# Tuning a minibinder against an Acinetobacter calcium-binding protein

The target is a calcium-binding protein from the Acinetobacter calcoaceticus/baumannii complex.

Target sequence: LKIDRIIFNEGIESSSVSVKRDGNNLIIKYSEQDQITVRGYFDSNGEAAGRIDQIVFIDGTIWDVATIKAKVLAATAGDDILQGYNSADHLEGLAGNDTLYGYAGNDVLTGSTGNDYLDGG

Starting binder: MKRLYEKLKKVKKIEDKLIFIFPNGIELEFDKSSFSKNIEDIIFKINGEEYILTKEDIILLSKLQ

Structure prediction before any mutation:
Amino acid sequence: LKIDRIIFNEGIESSSVSVKRDGNNLIIKYSEQDQITVRGYFDSNGEAAGRIDQIVFIDGTIWDVATIKAKVLAATAGDDILQGYNSADHLEGLAGNDTLYGYAGNDVLTGSTGNDYLDGG
Amino acid sequence: MKRLYEKLKKVKKIEDKLIFIFPNGIELEFDKSSFSKNIEDIIFKINGEEYILTKEDIILLSKLQ
Repeated sequence: LKIDRIIFNEGIESSSVSVKRDGNNLIIKYSEQDQITVRGYFDSNGEAAGRIDQIVFIDGTIWDVATIKAKVLAATAGDDILQGYNSADHLEGLAGNDTLYGYAGNDVLTGSTGNDYLDGG
Repeated sequence: MKRLYEKLKKVKKIEDKLIFIFPNGIELEFDKSSFSKNIEDIIFKINGEEYILTKEDIILLSKLQ
């Protein structure tokens, strides 16, 4: 069974790491100035995701592909840019001035609070 | 863009795995089946500098003794 991993071994905890989508690329930010970009992670409408199957942390926490996909769609209280997949997506901006792109599929976009921009595609 | 293998601390080959170890404690672990067409470029940004590890780099490094 194929399992490719990014492993954080030295004091980088899952609570300090964020993931986001930039086009078809996965951005893994693990410090203010440091990040990893996995190019093409979201190619084929996200259905080919899994070129990195897991992100693993020293405390045993594992983010699999489904977890990573969910995290890139999760909003914060700050200003967010959320990019859905071509499937039917549920995007919620929460607080902050958010920008939500649904793209293809029958998406549900909820801006919640703040001055939001919603584009169903 | 600078090549990420210049930052490489160690390469380990263990059974079906190739493991690239970097000084900041980050490891990239690839199964040997990934050396077909499943690997894409990986870019580290470290203190404002970008370093790339290409598919071709991974394949070349997998052949080191």

All structures and binding outcomes here come from computer models, not from measurements.

## E27W and N38Y

The binder's E27, in strand 3, lies against target I7 and hydrogen-bonds to N9, while its loop residue N38 grazes target R51. What do two aromatic swaps do?

Predicted binding is about the same, so the starting sequence remains the working design. W27 keeps the backbone bond to target I7 and rests on N9 without bonding to it. Y38 finds no lasting partner.

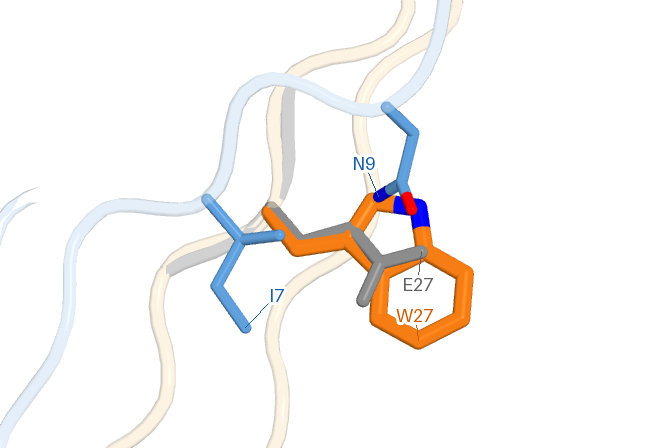
E27W with target I7 and N9, showing the old side chain in gray, the new one in orange and target residues in blue. In every panel, a dashed line is a polar contact in that particular model; the text counts only contacts that most of the models share.

## E29L and S34T

Binder E29, in strand 3, forms a salt bridge with target R5, and S34, in the binder's helix, hydrogen-bonds to target D4. How do leucine and threonine compare?

The pair is predicted to be harmless, but is not kept. T34 preserves the hydrogen bond, and L29 holds target R5 by the backbone alone, suggesting that the salt bridge is dispensable.

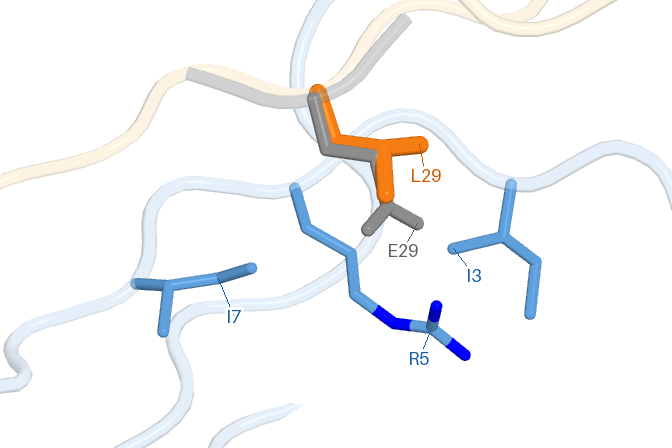
E29L with target I3, R5 and I7.

## K45R

In strand 4, binder K45 leans on target Q35 and pairs with its backbone. Does arginine change anything?

The modelled interface holds level, and lysine stays. R45 adds a hydrogen bond to target Q35, and binder G48 gains one to target Q33. However, R45 also sits near the target's positive K29, which may offset those gains.

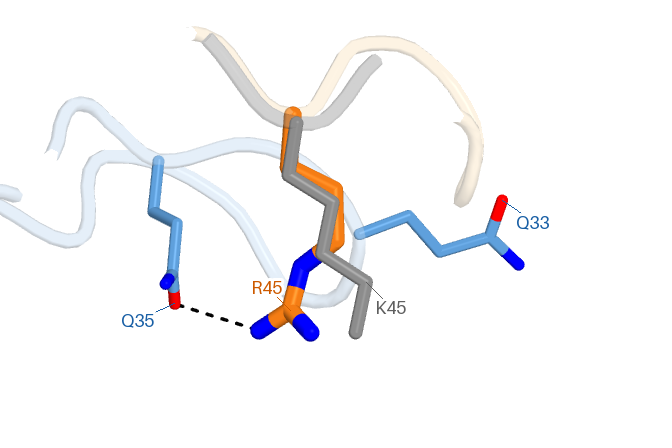
K45R beside target Q33 and Q35.

## I43V

Binder I43, also in strand 4, makes a backbone bond with target T37 and touches R39. What if it is trimmed to valine?

The swap is predicted to be neutral and is set aside. V43 keeps both contacts, so the extra methyl group probably contributes little.

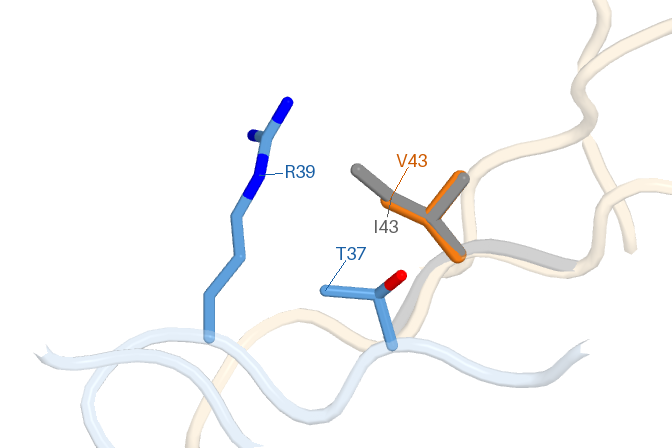
I43V with target T37 and R39.

## I46V

Further along that strand, binder I46 only brushes target Y30, Q33 and D34. Does the same trim matter here?

This mutant is expected to bind about as well, leaving the working design unchanged. V46 still skims target Y30 and D34, consistent with a peripheral position.

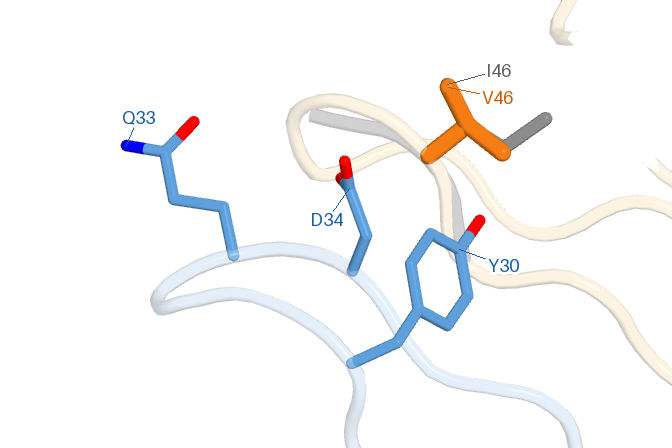
I46V near target Y30, Q33 and D34.

## E40H and K45Q

The binder's loop residue E40 rests on target R39, close to the target's negative D43, while binder K45 lies along target Q35. What comes of replacing both charged side chains?

The modelled interface neither improves nor deteriorates, and both swaps are dropped. H40 touches target R39 and G40 and bonds to the backbone of R39, while Q45 keeps lysine's contacts. Removing the like-charge pairing brings no evident benefit in this combination.

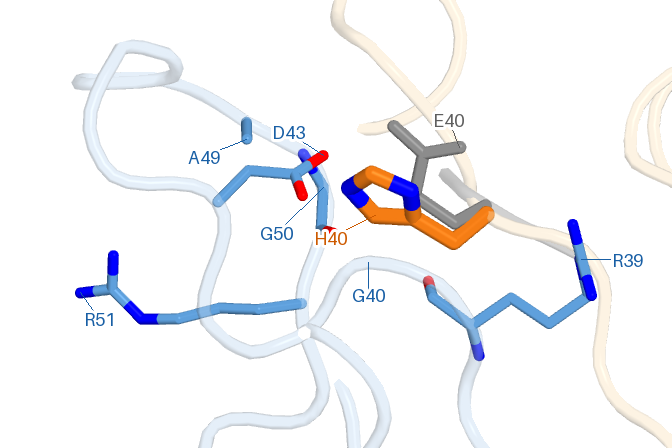
E40H with target R39, G40, D43 and their neighbours.

## E40P

Binder E40 still sits by target R39 and D43. How does a rigid, nonpolar proline fare there?

The mutant is expected to be a stronger binder and becomes the working design. P40 settles against a different patch, target V38, G50 and I52. Since histidine also removed the negative charge, the gain more likely comes from hydrophobic contact or a stiffer loop.

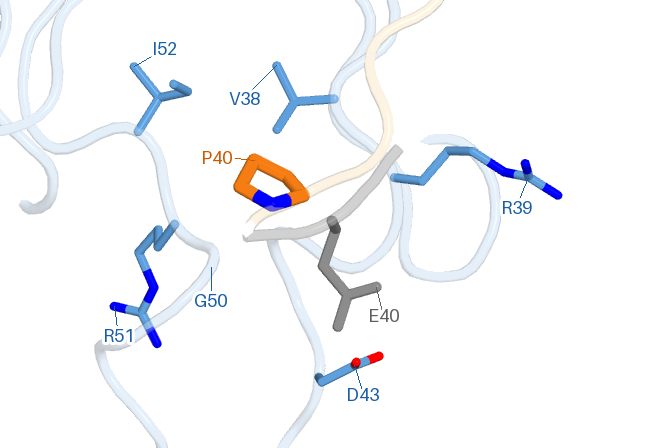
E40P among target V38, R39, D43, G50, R51 and I52.

## K45R alongside P40

With proline in place, binder K45 still contacts target Q35. Does arginine behave differently now?

Predicted binding hardly moves, so lysine remains. R45 simply reproduces the backbone bond and packing with target Q35.

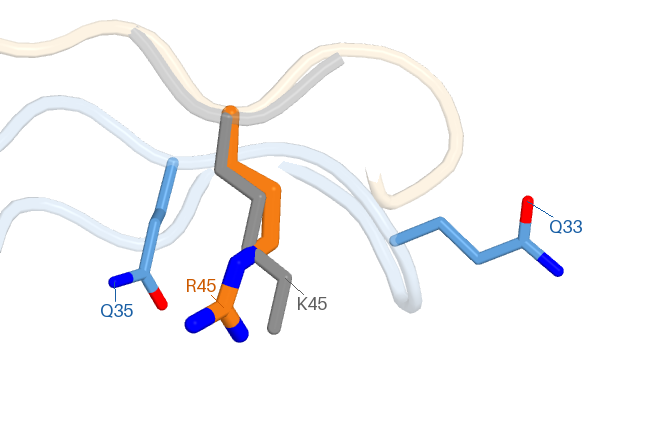
K45R with target Q33 and Q35.

## N24K and F44L

The binder's loop residue N24 lightly touches target E10 and Y30, and its F44, in strand 4, presses on target I36. What follows from lysine and leucine at these positions?

The modelled interface improves, and both swaps join the working design. L44 contacts target Y30 as well as I36, while K24 only grazes target E10, I12 and D34. Binder K45 gains contacts with target Y30 and D34, and binder E27 now rests on target N9.

The smaller leucine may let the strand seat more closely, and lysine may suit its acidic surroundings, but neither swap can be credited alone.

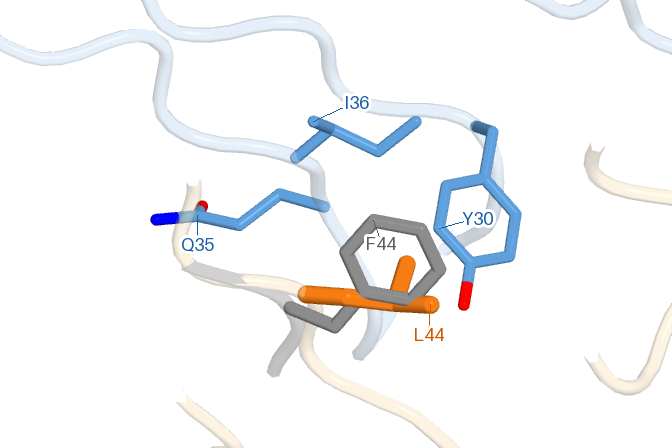
F44L with target Y30, Q35 and I36.

## K17R and K45R

Binder K17, in strand 2, bonds to the backbone of target I3 near R5. Binder K45 now meets target Y30, D34 and Q35. What if both become arginine?

The swaps are predicted to be harmless and are not adopted. R17 adds a bond to the target backbone at L1, and R45 adds one at Q33. Such bonds may do little more than replace bonds to water.

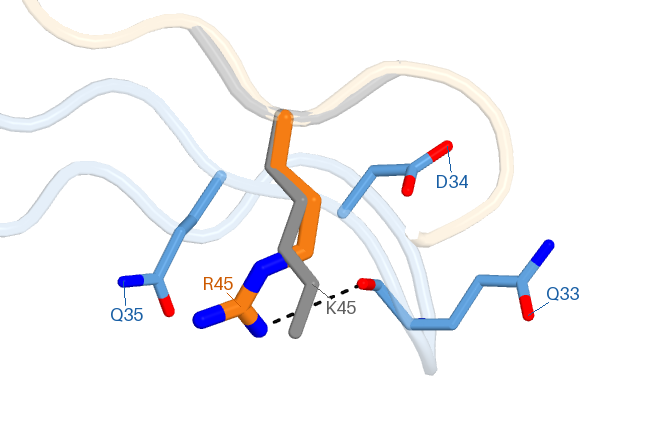
K45R beside target Q33, D34 and Q35.

## L28Q

Binder L28, in strand 3, sits against target I6. What does glutamine, similar in size but polar, do here?

The mutant is a far poorer predicted binder, so leucine stays. Q28 bonds to the backbone of target R5 but gives up the packing on I6, and binder K17 loses its bond to target I3. A new salt bridge from binder K24 to target D34 does not compensate. The likely cost is placing a polar amide where a hydrophobic contact was.

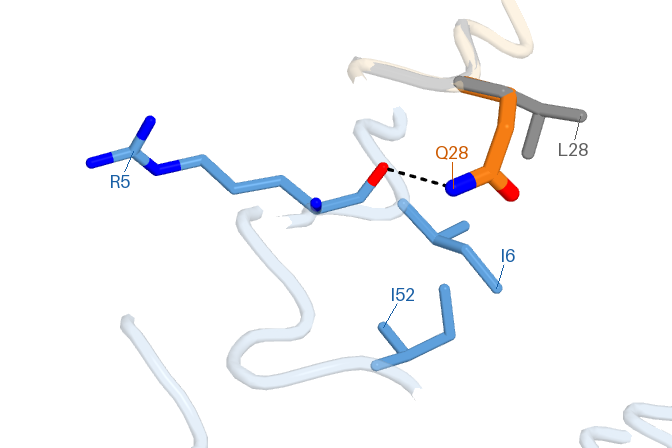
L28Q with target R5, I6 and I52.

## E27S and K45R

Binder E27 lies over target I7 and N9, and binder K45 over target D34 and Q35. How does shortening the first while lengthening the second turn out?

The mutant is expected to bind much as before and is not carried forward. S27 loses the packing but keeps the hydrogen bonds, while R45 reaches the backbone of target Q33. With tryptophan also tolerated, position 27 seems to work mainly through its backbone.

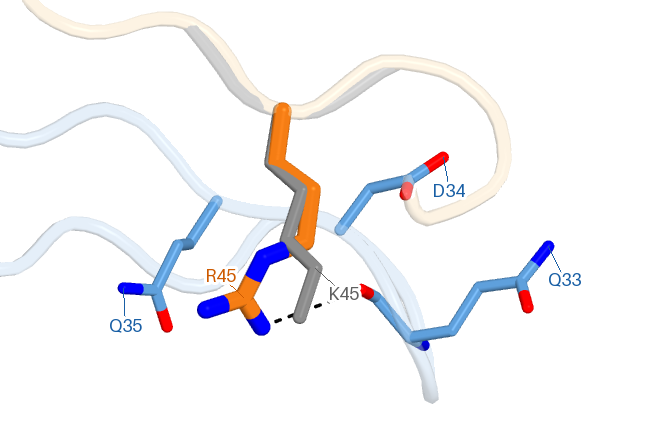
K45R near target Q33, D34 and Q35.

## L44Q

Binder L44 nestles against target Y30 and I36. What is the effect of glutamine here?

The swap is predicted to be harmful and is rejected. Q44 makes only glancing contact, and binder K45 loses its links to target Y30 and D34. New bonds from binder K24 and G48 do not make up for it. This patch appears to prefer a nonpolar partner, as both phenylalanine and leucine were.

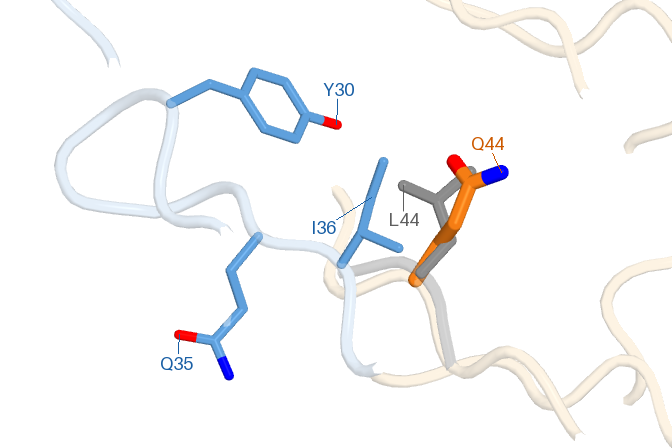
L44Q with target Y30, Q35 and I36.

## K45R alongside K24, P40 and L44

Binder K45 bonds through its backbone to target Y30 and Q35 and rests on D34 and Q35. What does arginine alone do in this setting?

The modelled interface is about as good, and the working design stands. R45 makes the same contacts, so the two positive residues look interchangeable.

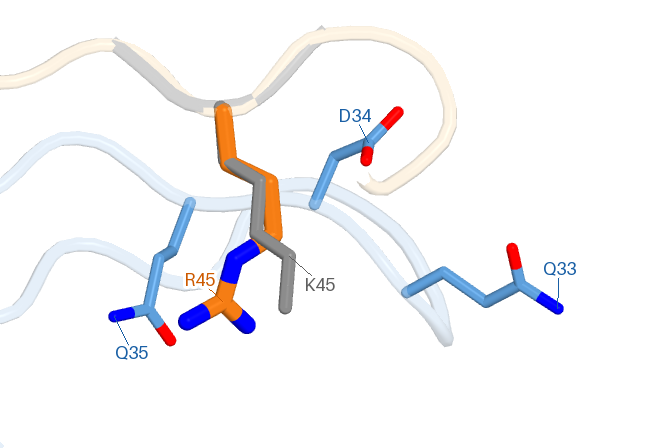
K45R with target Q33, D34 and Q35.

## K45E

What happens if binder K45, lying against target D34 and Q35, has its charge reversed?

The mutant is expected to be a weaker binder and is discarded. E45 holds target Q35 but loses Y30 and D34, and among other shifts, binder I26 slips off target I36. Repulsion from target D34 is a plausible cause, since arginine and, in an earlier pair, neutral glutamine were tolerated.

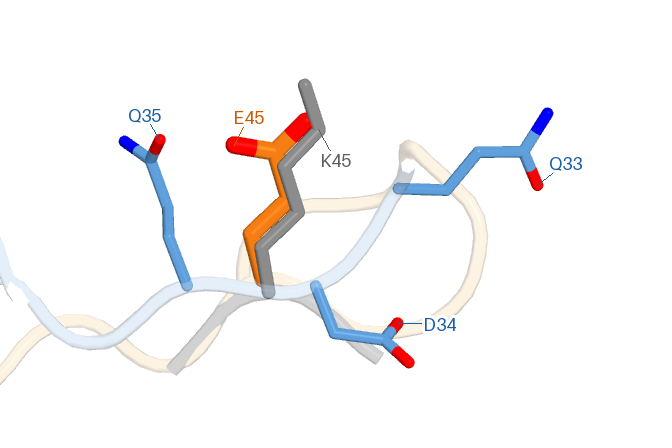
K45E beside target Q33, D34 and Q35.

## E29R and P40F

Binder E29 forms its salt bridge with target R5 and touches I7, while binder P40 lies on target V38, R51 and I52. How do arginine and phenylalanine fare?

The modelled interface deteriorates, and neither swap is kept. R29 retains the backbone bond but puts a positive charge beside target R5, and binder K17 lets go of target I3. F40 keeps proline's partners and adds target G40 and Y41. Charge repulsion, a looser loop or both could be responsible.

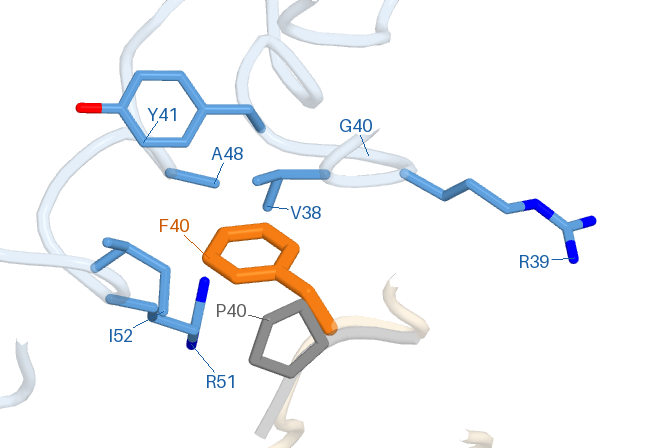
P40F among target residues including V38, G40, Y41, R51 and I52.

## What this target wants from a binder

The best design carries N24K, E40P and F44L and is a better predicted binder than the start.

Its sequence: MKRLYEKLKKVKKIEDKLIFIFPKGIELEFDKSSFSKNIPDIILKINGEEYILTKEDIILLSKLQ

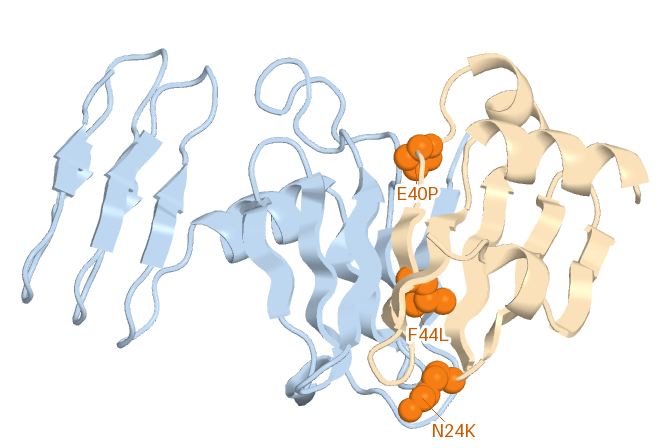
The whole final complex, with the target in pale blue, the binder in pale orange and the side chains that differ from the start as orange spheres.

The predictions favor a binder that pairs backbone to backbone with two target strands. Binder positions 25, 27 and 29 bond to target N9, I7 and R5, and binder positions 41, 43 and 45 bond to target R39, T37 and Q35.

On that framework, they favor nonpolar side chains facing the target's hydrophobic residues. The clearest case is leucine at binder position 28, against target I6. Leucine at 44 suits target Y30 and I36, and proline at 40 suits target V38 and I52. Lysine at 24 accompanied a gain, but its own contribution is unknown.

Binder positions 27, 43 and 46 tolerate the swaps tried, and extra hydrogen bonds from arginine bring no predicted benefit. The models disfavor polar glutamine at 44 and especially at 28, and a negative charge at 45, next to target D34. They also disfavor combining arginine at 29 with phenylalanine at 40.